Student: The target is a colicin immunity domain-containing protein from Nocardioides: MADDRQSTTDSLKRLVEYHQSDDASLAQFEERFLALHARVPADLPDDVAAVLDELFWAVESYVSDPALRDPGDTGGDELRAAIRRAHSALTHHEG

The starting design is an 88-residue minibinder: SRPSIRQFRLRLPGSPDGEHEYDAMLAMRINRDGSLSGVVRVSEPMPLADAERLRARLERELRAEFGFDFDVELAPKGPRKYRLRARR

Co-folded model of the target and the binder:
């Protein structure tokens, strides 16, 4: 329970930190993030839960192939921006 | 509201040995108007027939969970990714 919360938070921090690099695949981020989200304990701190929720909607909106985008769908720039915001929020960075 | 995320196996008709099974993840939210929005990811690209089976299964499962008939739509957004929309 407490270990699950710390493990989830640590895993999320690693994921968003790794994906600040231009070398990191957004498709890999999406897959790993959704797998992480599926294992989230119910009693996460509110600030971590807010980060998870914001990232979920960024992933939901993200469509990598421009030919498949509908109005309101987003591209890689928007997802990378959401990853940066999540990293800042988790490190309490004052941007 | 916080999205609901589920993982499950999808087994195809006539394929009991598991060669035509998919691992799937459904992540969805309830919109203000009562509709559902989300994403479905699957372990392997699906032919159209399997995608239709997934759509129909989702209608049954959402009916069972929420007590309403939903009109479920799966729009391809990548080889293994679908946008889910479900309207009452």
């Amino acid at each position: 329970m407490a270990d699950d919360r710390q493990s989830t938070t640590d895993s999320l921090k690693r994921l968003v930190e790794y994906h600040q690099s231009d070398d990191a695949s957004l498709a890999q981020f999406e897959e790993r993030f959704l797998a992480l989200h599926a294992r989230v304990p119910a009693d996460l701190p509110d600030d971590v839960a807010a980060v998870l929720d914001e990232l979920f909607w960024a992933v939901e909106s993200y469509v990598s192939d421009p030919a498949l985008r509908d109005p309101g769908d987003t591209g890689g720039d928007e997802l990378r921006a959401a990853i940066r915001r999540a990293h800042s929020a988790l490190t309490h960075h004052e941007g | 509201s916080r999205p609901s995320i589920r993982q499950f196996r999808l087994r195809l008709p006539g394929s009991p040995d598991g060669e035509h099974e998919y691992d799937a993840m459904l992540a969805m939210r309830i919109n203000r108007d009562g509709s559902l929005s989300g994403v479905v990811r699957v372990s392997e690209p699906m032919p159209l027939a399997d995608a239709e089976r997934l759509r129909a299964r989702l209608e049954r499962e959402l009916r069972a969970e929420f007590g309403f008939d939903f009109d479920v739509e799966l729009a391809p957004k990548g080889p293994r990714k679908y946008r889910l929309r479900a309207r009452r």

How does it sit?

Tutor: Its strands lie against the target's helices. Binder P3, I5, M25, A27, R29 and V39 cover a patch formed by target L34, A35, H37, A38, F56 and W57. Binder R41, K77, R80, K81 and R83 pair with the target's acidic E30, E31, E60, D70 and D73. All structures and binding outcomes here come from a prediction model, not from measurement.

Student: What happens with V39F and R83N together? Binder V39, on strand 3, touches target L34. R83, on strand 5, forms salt bridges with target E60 and D73 and a hydrogen bond to the E60 backbone.

Tutor: The pair is a predicted loss, so the starting design remains the baseline. The model cannot place this binder confidently. Added bulk or lost charge could be responsible, but this design cannot separate them.

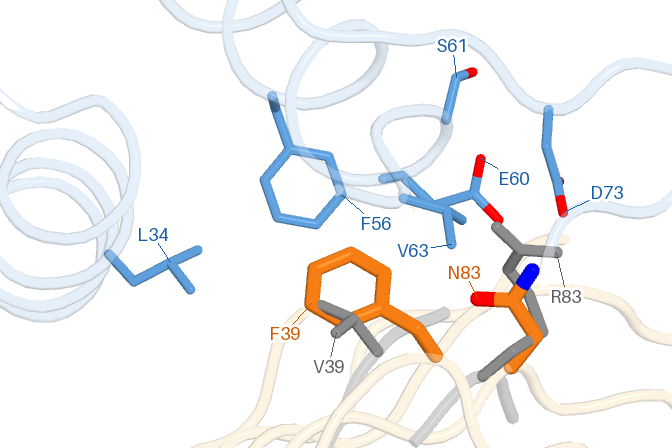
V39F and R83N near target L34, F56, E60 and D73, with old side chains gray, new ones orange and target residues blue. Dashes in these pictures mark polar contacts in a single prediction; the text goes by what most predictions agree on, which may be fewer bonds.

Student: And R41E? That strand 3 arginine lies against target E30, E31 and L34, with a salt bridge to E30.

Tutor: Predicted affinity falls. The glutamate sits close to target E31, and the pose shifts, breaking contacts made by binder P3, I5 and M25. Repulsion between like charges is the likely cause.

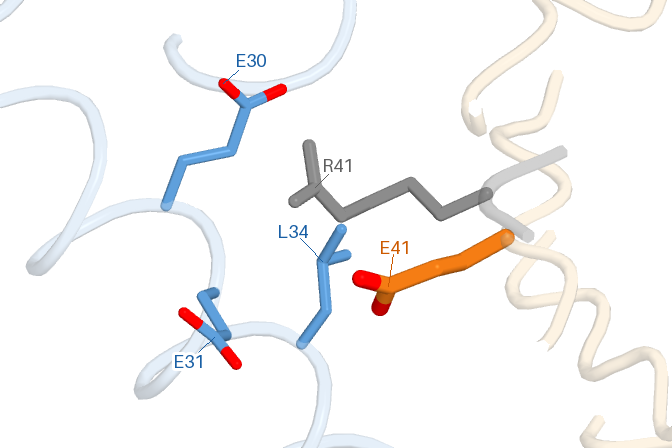
R41E beside target E30, E31 and L34.

Student: What about R41F, at the same spot?

Tutor: It outperforms the baseline in silico and replaces it. The ring rests against target E30 and L34. The salt bridge is evidently dispensable, and covering the leucine with a nonpolar side chain probably more than repays it.

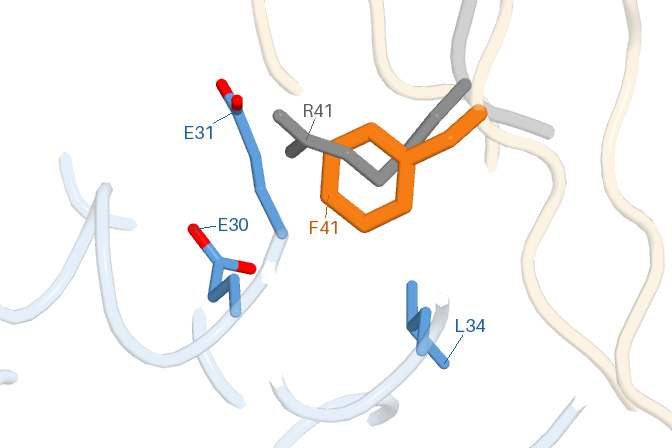
R41F with target E30, E31 and L34.

Student: How do A27G and M28A fare on strand 2? Binder A27 touches target F56, while M28 has no consistent contact.

Tutor: Together they are a predicted gain, and both carry forward. G27 and A28 only graze target F56, but binder V39 now reaches it. Trimming the strand may let that ring settle closer to strand 3, though neither mutation can be credited alone.

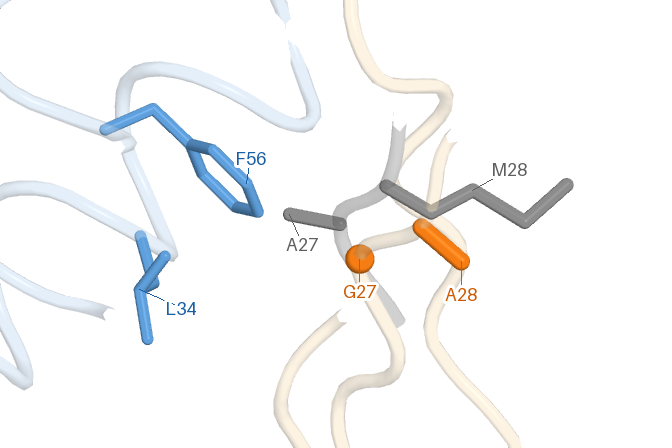
A27G and M28A near target L34 and F56.

Student: What does G78I do? This strand 4 glycine just brushes target L68.

Tutor: The design is less likely to bind, by the model. Isoleucine makes only glancing contact with target S64 and L68, while binder K77 loses its salt bridge to D73. The branched side chain may disturb its neighbor's position.

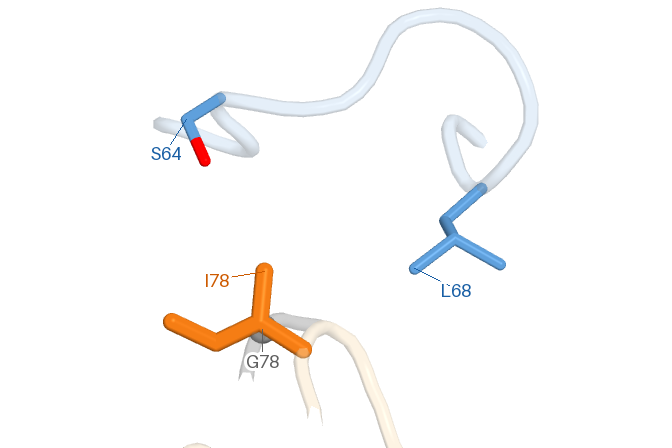
G78I near target S64 and L68.

Student: And R83K? In this baseline, the arginine pairs with target E60, D70 and D73 and hydrogen-bonds to the E60 backbone.

Tutor: It is predicted to destabilize the complex. Lysine still touches E60, but of the polar contacts only the D73 salt bridge survives. Charge alone seems insufficient: arginine's broad guanidinium group can engage several partners at once.

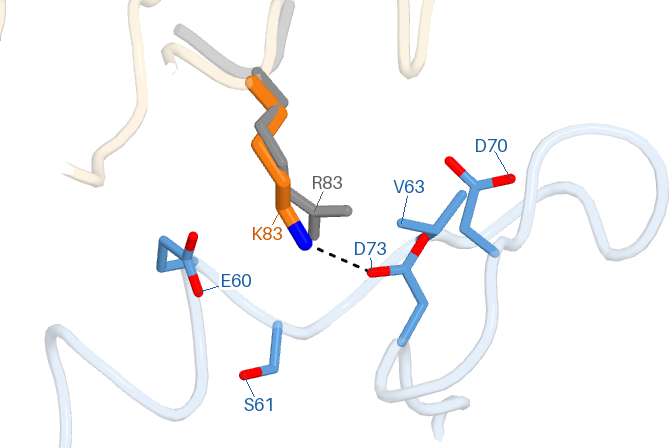
R83K among target E60, D70 and D73.

Student: What about V39L? The binder's valine currently touches target F56.

Tutor: Predicted affinity rises, and this becomes the baseline. Leucine reaches target L34, F56, V59 and E60, and binder F41 adds contact with E31. One extra carbon appears to fill this largely nonpolar hollow better.

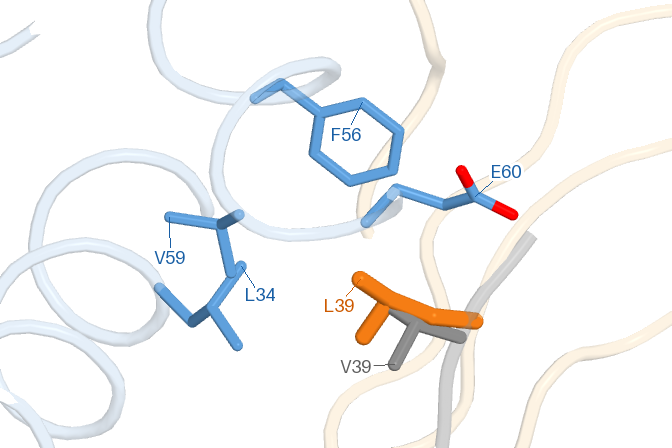
V39L with target L34, F56, V59 and E60.

Student: How does R2Q fare? Binder R2 sits in a loop, against target D53.

Tutor: Predicted affinity is essentially unchanged, so the baseline keeps R2. Glutamine only skims target A49, A50 and D53, suggesting that the arginine's contact contributes little.

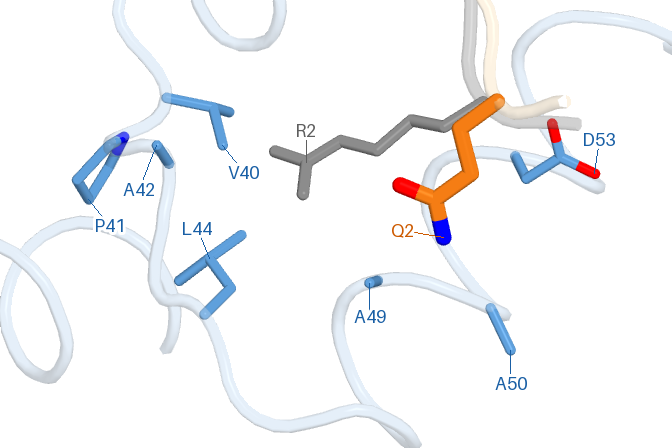
R2Q near target A49, A50 and D53.

Student: And K77F? This strand 4 lysine lies along target V63, hydrogen-bonds to the L68 backbone and pairs with D70 and D73.

Tutor: That is a large predicted loss, with no reliable placement of the binder. A phenyl ring offers neither charge nor a hydrogen-bond donor, so it presumably cannot satisfy this acidic loop.

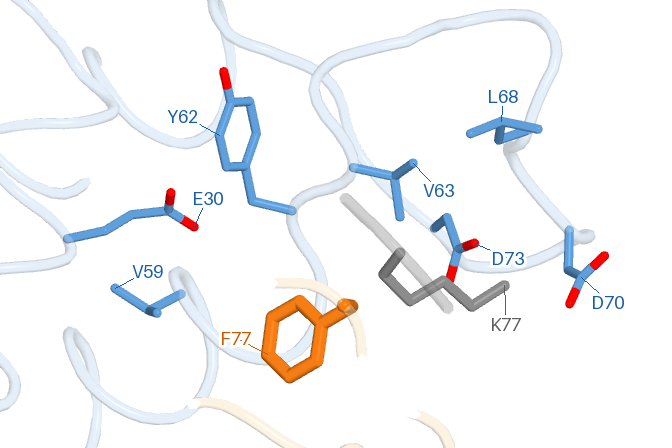
K77F near target V63, L68, D70 and D73.

Student: What happens with I5M? The strand 1 isoleucine touches target H37, A38 and F56.

Tutor: It performs about like the baseline in silico, and I5 stays. Methionine touches the same residues, so this spot seems to accept either nonpolar shape.

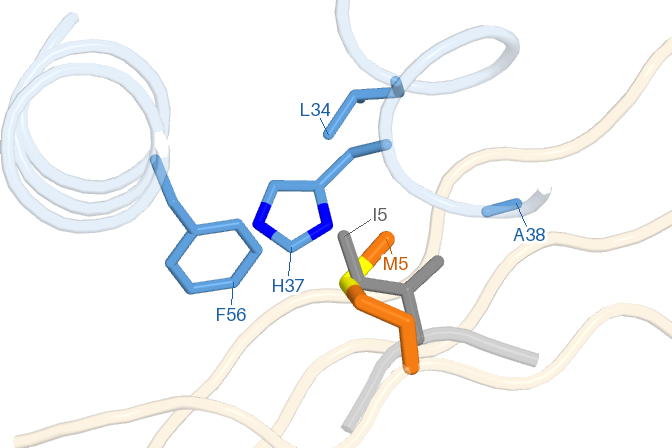
I5M against target H37, A38 and F56.

Student: What about K77A, replacing the lysine that reaches target V63, L68, D70 and D73?

Tutor: Predicted affinity falls sharply. Alanine scarcely reaches target V63, S64 and L68, and the polar contacts vanish. Since both a small and a large nonpolar residue fare badly, the lysine's charged tip is probably what matters.

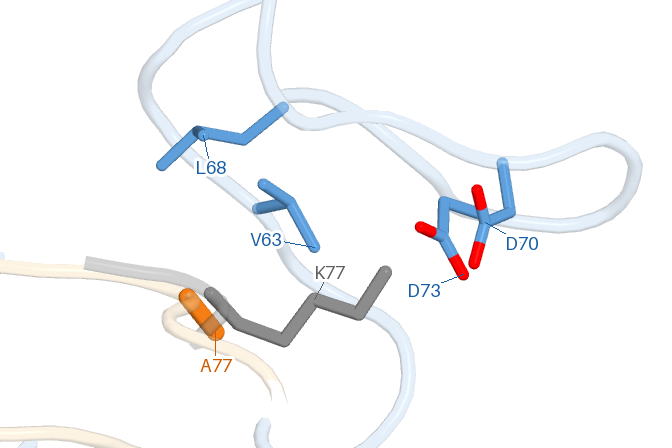
K77A near target V63, L68, D70 and D73.

Student: And G38N? That strand 3 glycine has only faint contact with target W57 and E60.

Tutor: The design is far less likely to bind, by the model. Asparagine presses against W57 and the pose shifts. Binder Q7 gains hydrogen bonds to target H37, but P3, I5 and M25 lose their contacts with F56, A38 and A35, respectively. Glycine probably leaves the room needed for close approach.

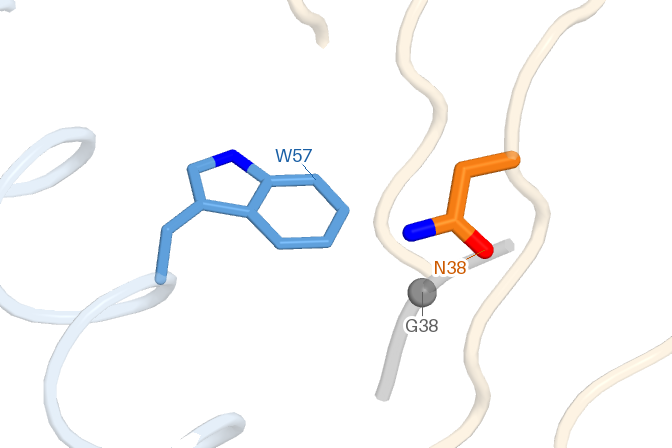
G38N beside target W57, with the old binder laid onto the new pose.

Student: How do L39Q and R83I fare together? Binder L39 touches target L34, F56, V59 and E60, while R83 bonds with E60 and D73.

Tutor: They underperform badly in silico. Glutamine hydrogen-bonds to the F56 backbone but loses V59. Isoleucine touches E60 without any salt bridge or hydrogen bond. A polar group in a greasy hollow and a greasy group among acids could each be costly, and their shares are unknown.

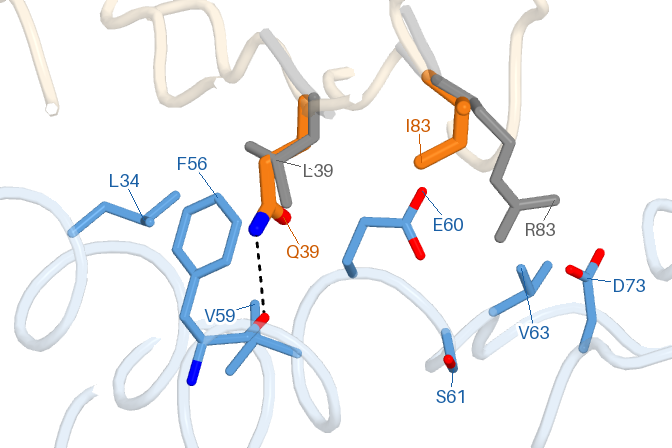
L39Q and R83I with target L34, F56, V59, E60 and D73.

Student: What about K81P with R85I, both on strand 5? Binder K81 pairs with target E30 and hydrogen-bonds to the backbones of V59 and Y62. R85 pairs with E60.

Tutor: They are predicted to destabilize the complex severely, and no trustworthy pose emerges. Two positive charges disappear, and proline may also distort the strand. Either mutation, or both, could be responsible.

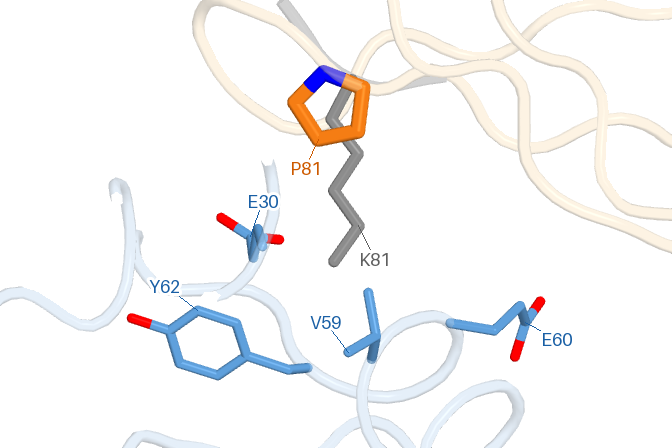
K81P near target E30, V59, E60 and Y62, with the variant laid onto the earlier design's pose.

Student: And L39Y alone, in the leucine's spot among target L34, F56, V59 and E60?

Tutor: The predicted loss is large. Tyrosine touches the same residues, but binder F41 loses target L34. The ring may be too bulky, or its hydroxyl poorly accommodated. Crowding would also fit the earlier design containing V39F.

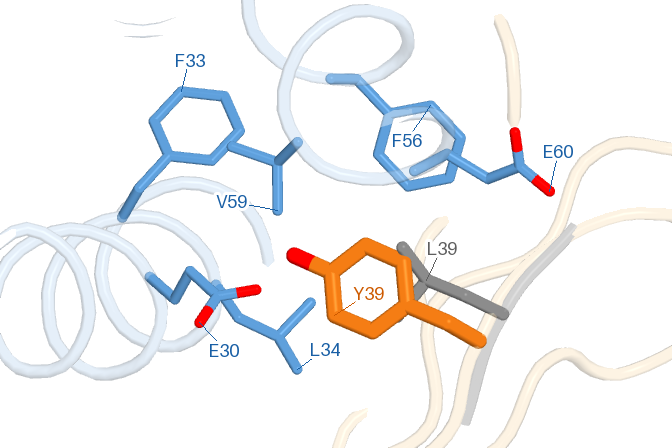
L39Y among target L34, F56, V59 and E60.

Student: What do R2Y and R29M do? Binder R2 touches target D53, and R29, on strand 2, lies against W57.

Tutor: The design underperforms in silico. Tyrosine moves to target H37 and A49, while methionine keeps W57. The contacts give no clear explanation, although losing two positive charges beside an acidic target may contribute.

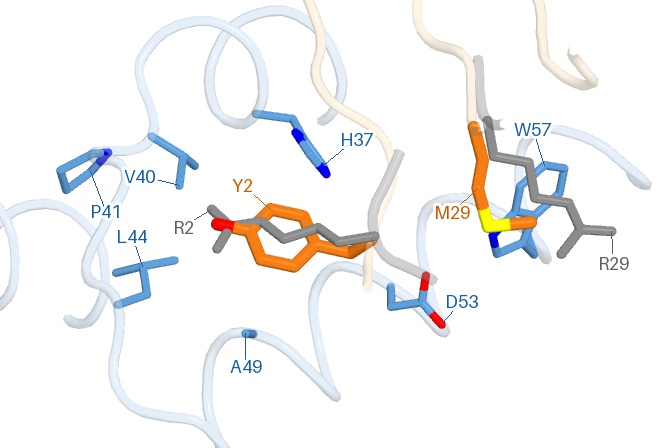
R2Y and R29M near target H37, A49, D53 and W57.

Student: And P3K? This loop proline touches target F56 and W57.

Tutor: There is no real predicted change, and the baseline stays. Lysine keeps both contacts, adding a hydrogen bond to target H37 and a salt bridge to D53. However, binder M25 loses A35 and L39 loses V59, which may cancel the benefit.

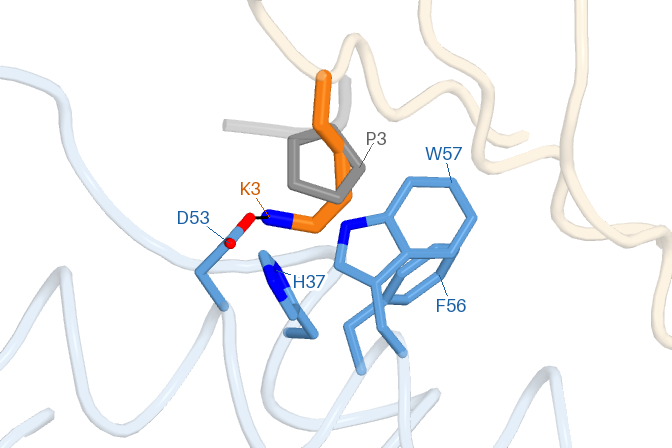
P3K with target H37, D53, F56 and W57.

Student: Which design is best overall?

Tutor: The one carrying A27G, M28A, V39L and R41F. It has a confidently modelled interface and far outperforms the start in silico. Its sequence is: SRPSIRQFRLRLPGSPDGEHEYDAMLGARINRDGSLSGLVFVSEPMPLADAERLRARLERELRAEFGFDFDVELAPKGPRKYRLRARR

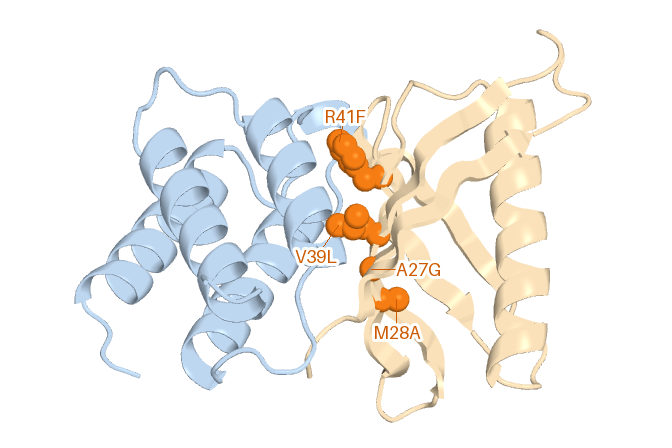
The final complex, with the target pale blue, the binder pale orange and side chains that differ from the start as orange spheres.

Student: So what does this target want from a binder?

Tutor: The predictions favor a snug nonpolar center bordered by positive charges. At the center, they favor binder leucine at 39 against target L34, F56 and V59, phenylalanine at 41 over L34, and the small G27 and A28 as a pair. Binder position 5 takes isoleucine or methionine, and positions 2 and 3 tolerate some change.

Along the border, they favor binder lysine at 77 for target D70 and D73, and arginine at 83 for E60 and D73. Binder K81 and R85 also pair with target acids and look worth keeping, although they are only changed together.

The predictions argue against a negative charge at binder position 41, tyrosine at 39, nonpolar replacements at 77, and crowding the glycines at 38 and 78.